Review of a minibinder against DNA polymerase III subunit beta

The target was DNA polymerase III subunit beta from Azospirillaceae, possibly a single domain of it.

Target sequence: MNPEQAVSKLRAHEAELHRAGVAHLFLVGDSVPAERGGGVELFLDTHDPRFSLIELADIQDRVRAILGRQSDVVTRDSLHPRLRNRIEAEALCVF

Starting binder: MKSKKQKEKIIRNLHIILSLYKPAELLEKNPERFVIPPKDIEVYKEIKKILEEMLDFITDPSIREFIKSLIKLIKRVLKRAEKENQ

The predicted pose of the binder on its target:
């Protein structure tokens, strides 16, 4: 699955993901490892102060179902500070 | 306080709690790429407590071993989070 296909599939479920607590969703722009069809990496923002890793696990399950493959979803604040600026600069905005 | 509401949420979403293994493992195994958000520390503690209570009545050996593995993983996550917040 190329990045544009992943973004398109995720955008089709934007309303669902918003209701689950996602304010903004980003696809990490690194090339997917070619040898295995690679997992998809994403990070999100939330505006809900009650949002926790329980909601994150729910979103992980939803994203996996939407994309039909292994997907890793983390929050923006779980990105290591040393890498955050680079990851943000290279990310594709899904919504 | 807010932990009672979190506990109710955890119980309602127990199937999601068992799927926490992969996200937690991702963060724990990749300290160069991720940090443990401080706001999640209390949630990890609450989840660990619920999992420990589940062992009181889960008898299936395979399910018990998975729960024990998740408890061990959460312990490592909490230890790392305390180091990161010092």
């Amino acid at each position: 699955m190329n990045p544009e296909q992943a973004v398109s599939k995720l955008r089709a479920h934007e309303a669902e993901l918003h209701r689950a607590g996602v304010a903004h969703l980003f696809l990490v722009g690194d090339s997917v490892p070619a040898e295995r069809g690679g997992g998809v990496e994403l990070f999100l923002d939330t505006h809900d102060p009650r949002f926790s890793l329980i909601e994150l696990a729910d979103i992980q399950d939803r994203v996996r179902a939407i994309l039909g493959r292994q997907s890793d979803v983390v929050t923006r604040d779980s990105l290591h500070p040393r890498l955050r600026n680079r990851i943000e600069a290279e990310a594709l905005c899904v919504f | 306080m807010k932990s009672k509401k979190q506990k109710e949420k955890i119980i309602r979403n127990l199937h999601i709690i068992l799927s926490l293994y992969k996200p937690a493992e991702l963060l724990e195994k990749n300290p160069e790429r991720f940090v443990i958000p401080p706001k999640d520390i209390e949630v990890y503690k609450e989840i660990k407590k619920i999992l420990e209570e589940m062992l009181d009545f889960i008898t299936d050996p395979s399910i018990r071993e998975f729960i024990k593995s998740l408890i061990k993983l959460i312990k490592r996550v909490l230890k790392r989070a305390e180091k990161e917040n010092q």

Every structure and every effect on binding described here was a computational prediction, and none was measured.

Phe34Met with Val43Thr probably left the binder holding the target less tightly, by prediction, so the starting design remained the incumbent. In the binder's loop, Phe34 had rested on target Val74 and Leu79, and methionine traded Leu79 for Val40. In the second helix, Val43 had covered target Ser52, Leu53 and Ile54, whereas the more polar threonine kept only Leu53. Binder Arg33 also lost its salt bridge to target Glu41. Either swap could have loosened the fit.

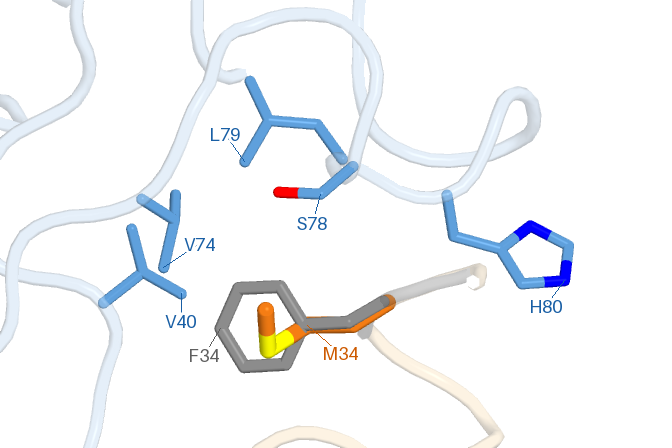
Phe34Met beside target Val40, Val74 and Leu79, with the old side chain gray, the new one orange and target residues blue. Here and below, any dashes link polar atoms that lie close in one sampled model; some don't hold up in repeat predictions, and the text doesn't count them.

If the binder took on Pro37Tyr and Asp40Ile, its engagement was expected to be severely impaired. Loop residue Pro37 had sat against target Asp77 and Ser78, and Asp40, in the second helix, against target Leu53. The variant could not be placed reliably, so its new contacts were unknown. Losing proline's rigidity or the polar group at 40 were both plausible causes.

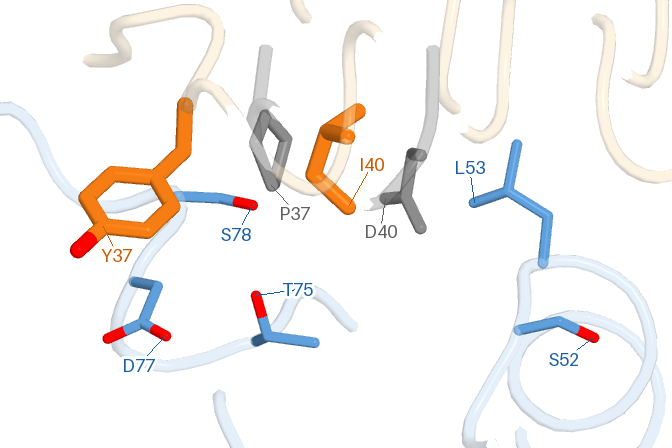
Pro37Tyr and Asp40Ile with target Leu53, Asp77 and Ser78.

Taken together, Glu32Met and Phe34Met appeared in the model to disfavor binding strongly. Binder Glu32 had only grazed target His80, Arg82 and Leu83, and this variant also lacked a dependable pose. The result cast further suspicion on removing the Phe34 ring, without isolating it.

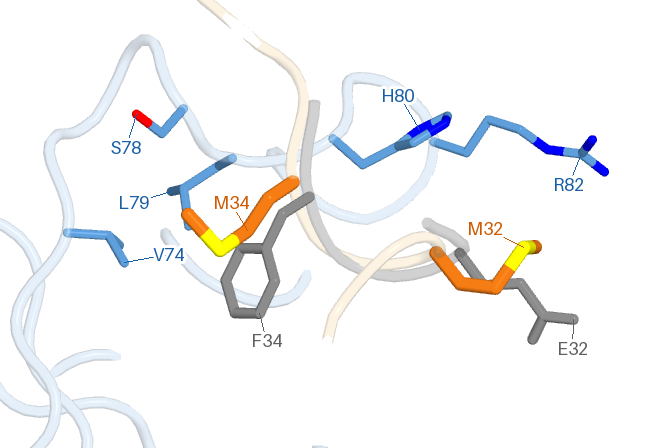
Glu32Met and Phe34Met with target Val74, Leu79, His80 and Arg82.

The computed binding call for Ile16Leu, Tyr21Leu and Tyr44Leu was a gain, and this variant became the incumbent. In the first helix, position 16 gave up its contacts with target Ala57 and Asp58, while 21 stayed off the interface. Leu44, in the second helix, met target Leu53 as tyrosine had. Elsewhere, binder Leu20 moved from target Leu53 to Ile54, Pro23 reached target Leu56, and Leu27 reached target Ser78. Leucine suits helices, and the swaps may have reseated the binder, though none could be credited alone.

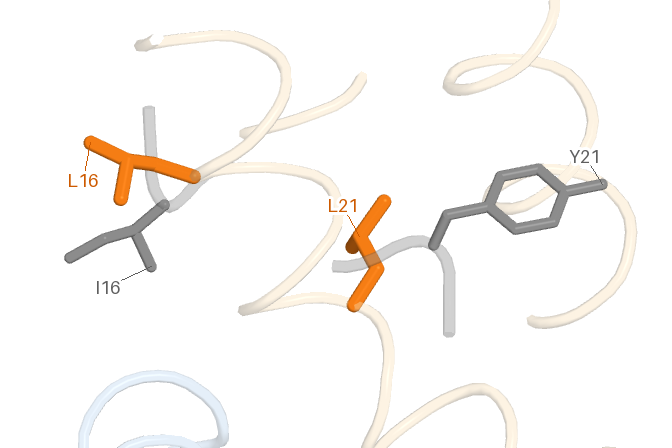
Ile16Leu and Tyr21Leu, with the old binder laid onto the new pose and no target residue near enough to draw.

Leu27Asn with Leu44Tyr probably left the binder attached far less tightly, as modelled. The two leucines had touched target Ser78 and Leu53 respectively, and no trustworthy pose emerged without them. Tyrosine at 44 had been compatible with the starting pose, which hinted that the polar, helix-unfriendly asparagine was part of the problem.

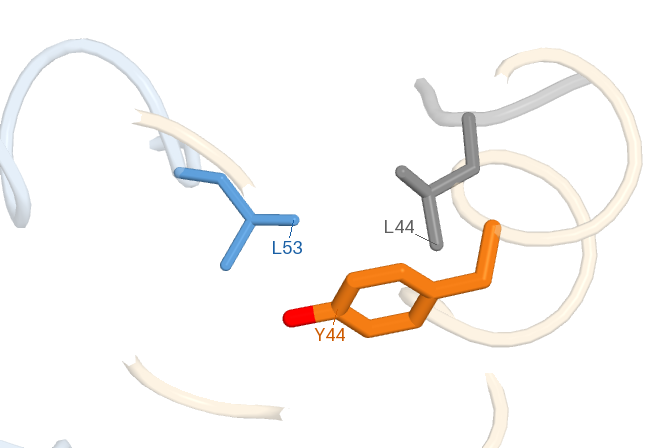
Leu44Tyr beside target Leu53.

With Phe34Ile and Lys39Val, the binder's predicted engagement was greatly impaired. In the incumbent, Phe34 lay across target Val74, Ser78 and Leu79, and Lys39, in the second helix, hydrogen-bonded to the backbone of target Phe51. The variant's placement was uncertain, but isoleucine lacks the ring's reach and a valine side chain cannot donate a hydrogen bond.

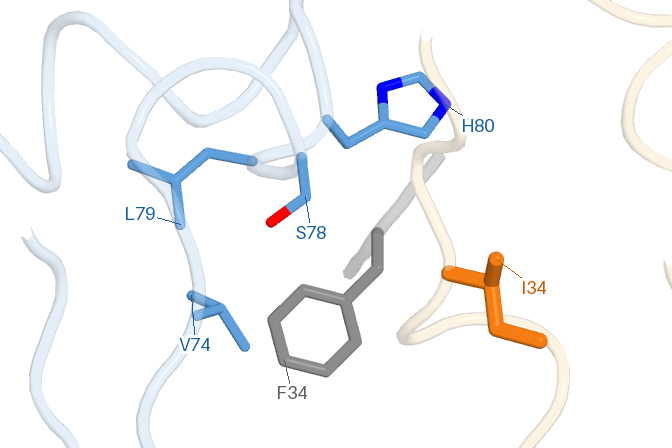
Phe34Ile laid onto the earlier design's pose, with target Val74, Ser78 and Leu79.

As a set, Pro23Leu, Phe34Tyr and Asp40Val appeared to disfavor predicted binding heavily. In the first helix, position 23 shifted from target Leu56 and Ala57 to Leu53 and Leu56. Tyr34 hydrogen-bonded to target Glu41 and kept Val74, but left Ser78 and Leu79. Val40 lost aspartate's hydrogen bond to the target Leu53 backbone and scarcely reached that residue, and binder Lys39 lost its backbone bond too. The new hydroxyl bond apparently could not offset these losses.

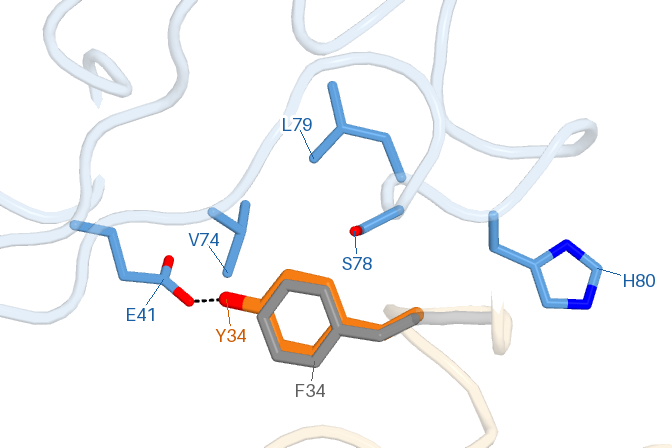
Phe34Tyr with target Glu41, Val74, Ser78 and Leu79.

The computed call for Leu26Thr with Phe34Met was a large loss. Thr26, in the first helix, still touched target Asp72, and Met34 kept target Val74 and Leu79 while dropping Ser78. So modest a change in contacts did not explain the size of the loss.

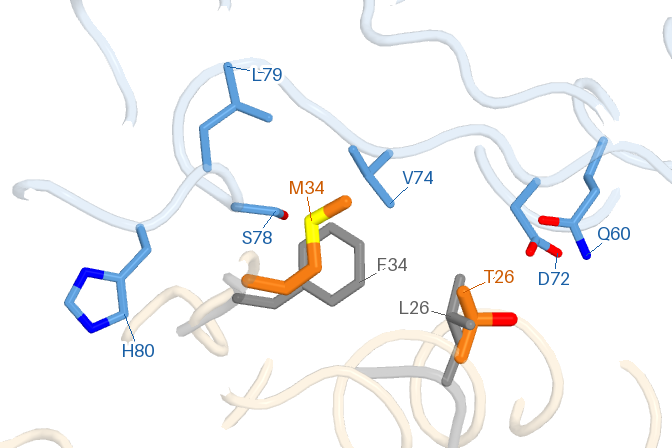
Leu26Thr and Phe34Met with target Asp72, Val74, Ser78 and Leu79.

Pro23Phe with Val35Met was predicted to leave the binder gripping far less tightly. Pro23 had nestled against target Leu56 and Ala57. Val35 had paired its backbone with that of target Ser78 while leaning on that residue and His80. The model found no convincing arrangement for the variant. A ring at 23 may have been too bulky, or methionine may have supported the extended loop less well than β-branched valine.

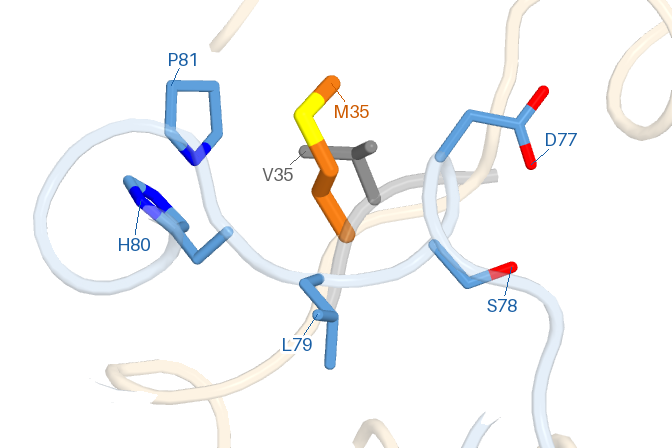
Val35Met with target Ser78, Leu79 and His80.

If the binder took on Asp40Gln and Val43Asp, its engagement was expected to be greatly enhanced, and this variant became the incumbent. Val43 had by then only brushed target Ser52. Asp43 lay against target Ser52 and Leu53 and took over the hydrogen bond to the Leu53 backbone previously made by Asp40. Gln40 stayed on target Leu53, and binder Leu27 added target Val74. Moving the carboxylate one helical turn probably placed it better for the backbone amide, although the swaps were never separated.

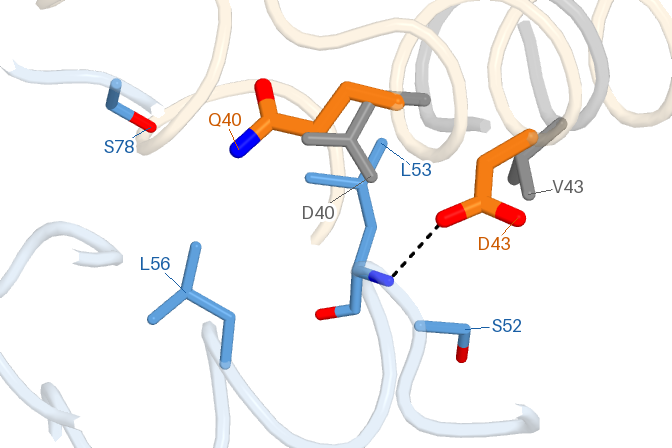
Asp40Gln and Val43Asp with target Ser52, Leu53, Leu56 and Ser78.

Taken together, Ser19Pro and Pro37Thr appeared to disfavor modelled binding strongly. Position 19 only skimmed target Ala57 before and after, but proline can distort the helix it sits in. Thr37 kept target Asp77 and lost Ser78. Binder Leu27 left target Val74 and Ser78, and binder Lys22 came close to the like-charged target Arg64. New hydrogen bonds to target Ser78 evidently did not compensate.

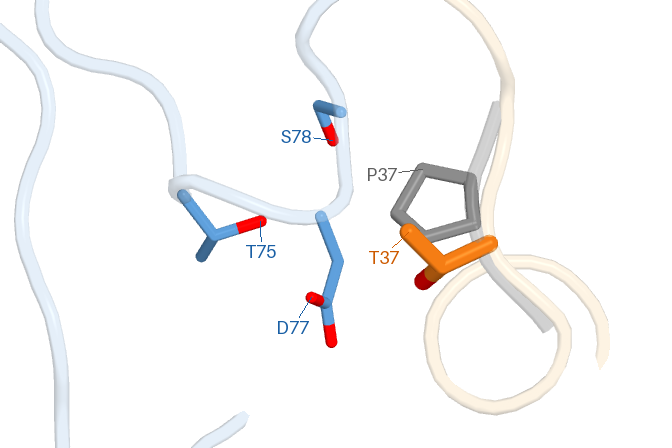
Pro37Thr with target Thr75, Asp77 and Ser78.

The predicted binding call for Lys9Arg with Leu27Phe was a gain, making this variant the incumbent. Both sites lay in the first helix. Position 9 had no lasting hold on the target either way, and Phe27 gave up leucine's contacts with target Val74 and Ser78. The benefit therefore seemed indirect. Binder Lys22 formed a salt bridge with target Asp72, Gln40 hydrogen-bonded to target Thr75, and Leu20 regained target Leu53, while Pro23 left target Leu56 and Ala57.

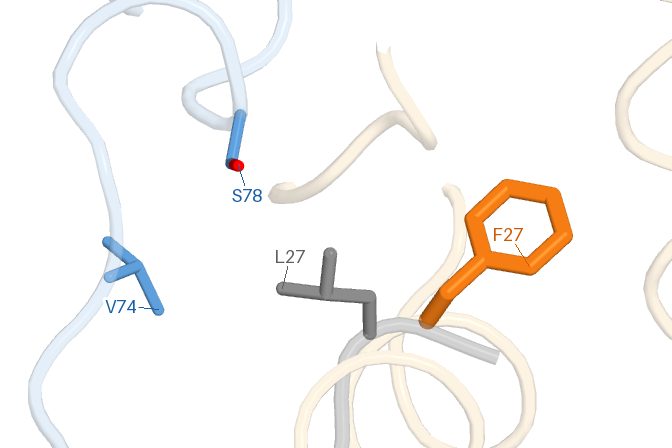
Leu27Phe with target Val74 and Ser78.

Gln6Met, Ser19Gln and Pro23Ile probably left predicted binding about as tight as before, and the incumbent stayed. Along the first helix, Met6 newly reached target Ile54, Gln19 hydrogen-bonded to target Gln60 and Asp61, and position 23 moved from target Leu53 to Leu56 and Ala57. Binder Arg9 gained salt bridges to target Glu55 and Asp58. However, the bridge from binder Lys22 to target Asp72 broke, which may have cancelled these additions.

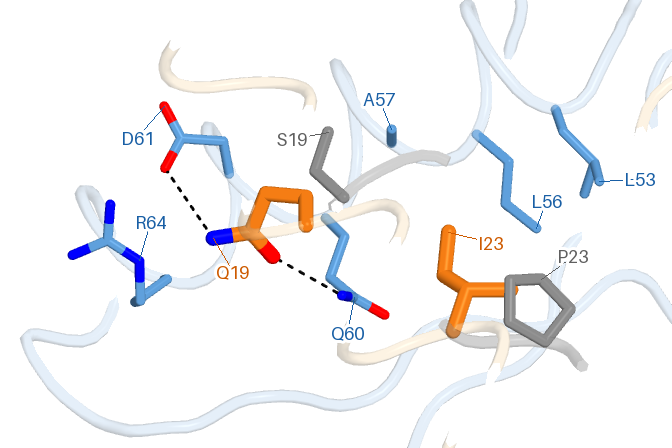
Ser19Gln and Pro23Ile with target Leu56, Ala57, Gln60 and Asp61.

With Lys22Asn, Arg33Tyr and Gln40Phe, engagement was expected to be badly impaired. Asn22 lost the salt bridge to target Asp72. In the loop, Tyr33 kept the backbone bond to target His80 and the contact with Leu83, but lost the bridge to Glu41. Phe40 spread over target Phe51, Ser52, Leu53, Leu56 and Thr75 at the cost of glutamine's hydrogen bonds to Thr75 and Ser78. Broader packing seemed a poor substitute for these polar links.

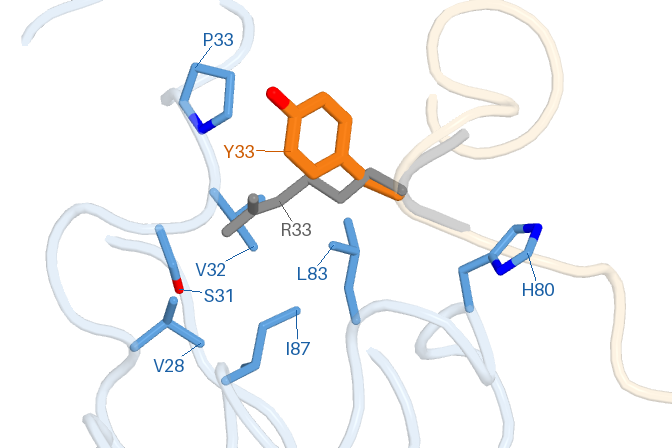
Arg33Tyr with target Val32, Pro33, His80 and Leu83.

As a pair, Lys5Arg and His15Asn appeared binding-neutral in the prediction and were not kept. Neither of these first-helix positions held the target before or after, which fitted the result.

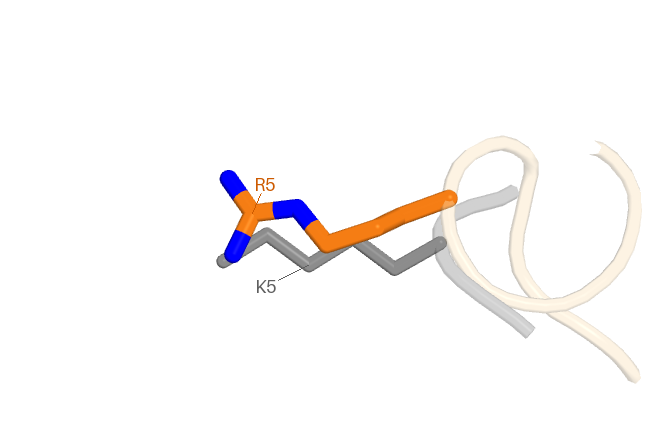
Lys5Arg, with no target residue near enough to draw.

The computed call for Gln6Met with Ser19Gln was a loss. Met6 again reached target Ile54, but Gln19 merely skirted target Ala57, Gln60 and Asp61, without hydrogen bonds. The earlier neutral variant differed only in also carrying Pro23Ile, so isoleucine appeared to help in this setting, perhaps by positioning Gln19.

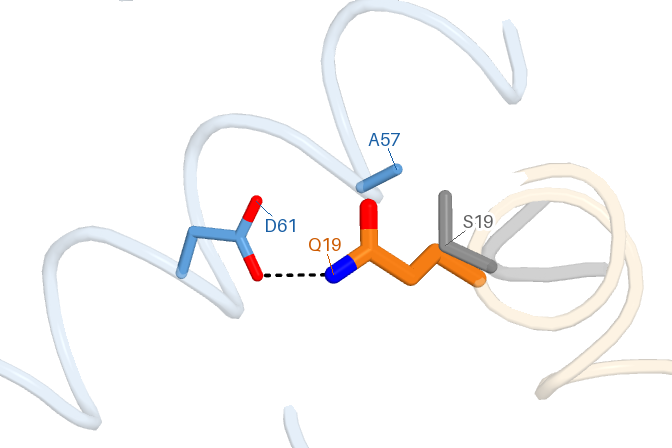
Ser19Gln with target Ala57 and Asp61.

Ser19Gln with Pro23Ile probably left modelled binding just about as tight, and the incumbent stood. Gln19 settled against target Ala57, Gln60 and Asp61 and hydrogen-bonded to Gln60, while Ile23 met target Leu56 and Ala57. Binder Leu16 and Leu20 also reached target Ala57, but Lys22 again lost its salt bridge. The same outcome with and without Gln6Met suggested that methionine contributed little.

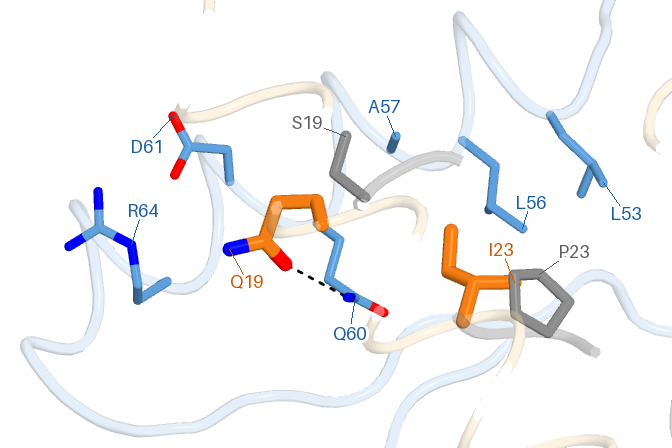
Ser19Gln and Pro23Ile with target Leu53, Leu56, Ala57 and Gln60.

If the binder took on Arg33Ile and Gln40Val, its engagement was predicted to be sharply impaired. Ile33 retained the backbone bond to target His80 and the contact with Leu83, but could not pair with Glu41. Val40 kept target Leu53 without the hydrogen bonds to Thr75 and Ser78, and binder Lys22 lost target Asp72. Once more, hydrophobic swaps preserved packing while removing the polar links that probably anchored the pose.

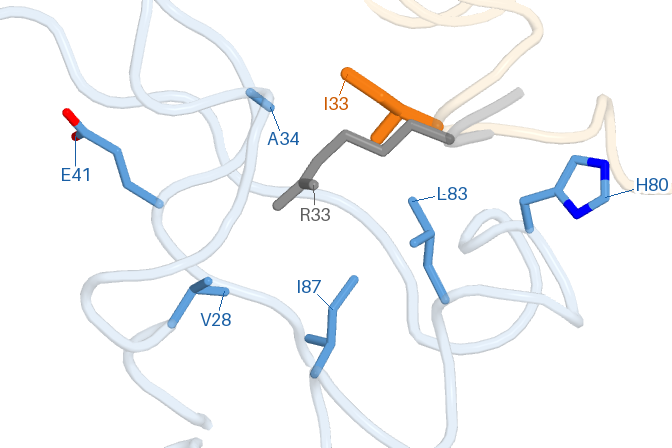
Arg33Ile with target Ala34, Glu41, His80 and Leu83.

Taken together, Lys5Arg, Ser19Gln and Pro23Ile appeared binding-neutral by computation and were not adopted. Arg5 stayed clear of the target, and Gln19 and Ile23 repeated their contacts around target Ala57, including the hydrogen bond to Gln60. Binder Lys22 lost target Asp72 and Leu20 lost target Ile54, so contacts again seemed to be traded without net benefit.

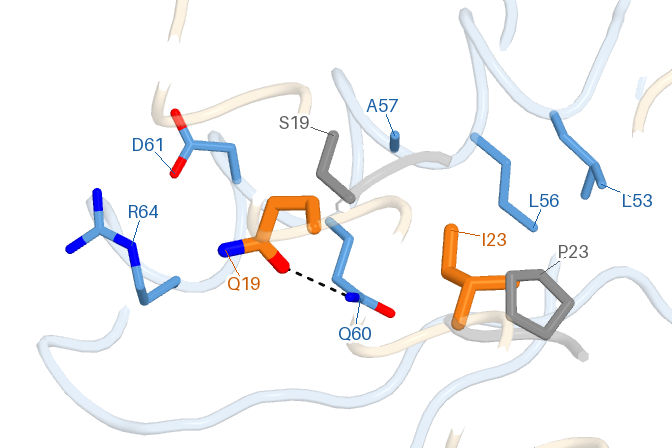
Pro23Ile and Ser19Gln with target Leu56, Ala57, Gln60 and Asp61.

The best design overall carried Lys9Arg, Ile16Leu, Tyr21Leu, Leu27Phe, Asp40Gln, Val43Asp and Tyr44Leu. It was predicted to bind far better than the start, with a confidently modelled interface.

Final binder: MKSKKQKERIIRNLHLILSLLKPAELFEKNPERFVIPPKQIEDLKEIKKILEEMLDFITDPSIREFIKSLIKLIKRVLKRAEKENQ

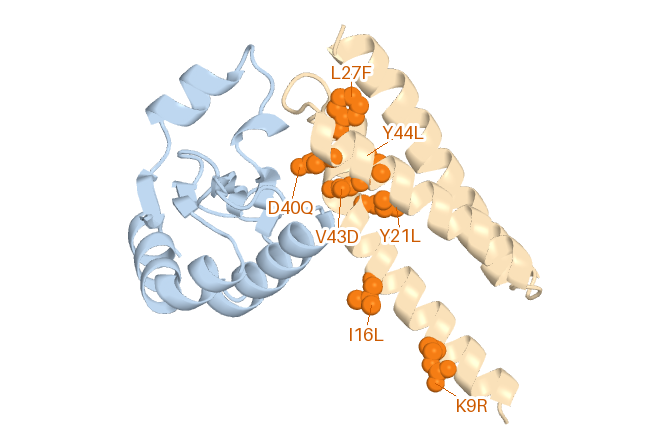
The whole final complex, with the target pale blue, the binder pale orange and side chains that differ from the start as orange spheres.

The predictions favored a binder that surrounded target Leu53 with nonpolar packing and fixed it with polar links. Binder Leu20, Pro23 and Leu44 supplied the packing, and Leu26 rested on target Asp72. The largest predicted gain came from pairing aspartate at 43, which bonded to the target Leu53 backbone, with glutamine at 40, which in the final design bonded to target Thr75 and Ser78. Positive side chains were favored at binder 22 and 33, facing target Asp72 and Glu41. In the loop, the favored residues were Phe34 on target Val74, Val35 and Pro37 against target Ser78, with backbone pairing from 33 and 35 to target His80 and Ser78.

The predictions argued against hydrophobic residues at binder 33 or 40, replacements for Phe34, Val35 or Pro37, and proline at 19, although each was tested only alongside other swaps. Binder positions 5 and 15 tolerated the swaps tried. Extra contacts around target Ala57 to Asp61 brought no predicted gain when they came with loss of the salt bridge to target Asp72.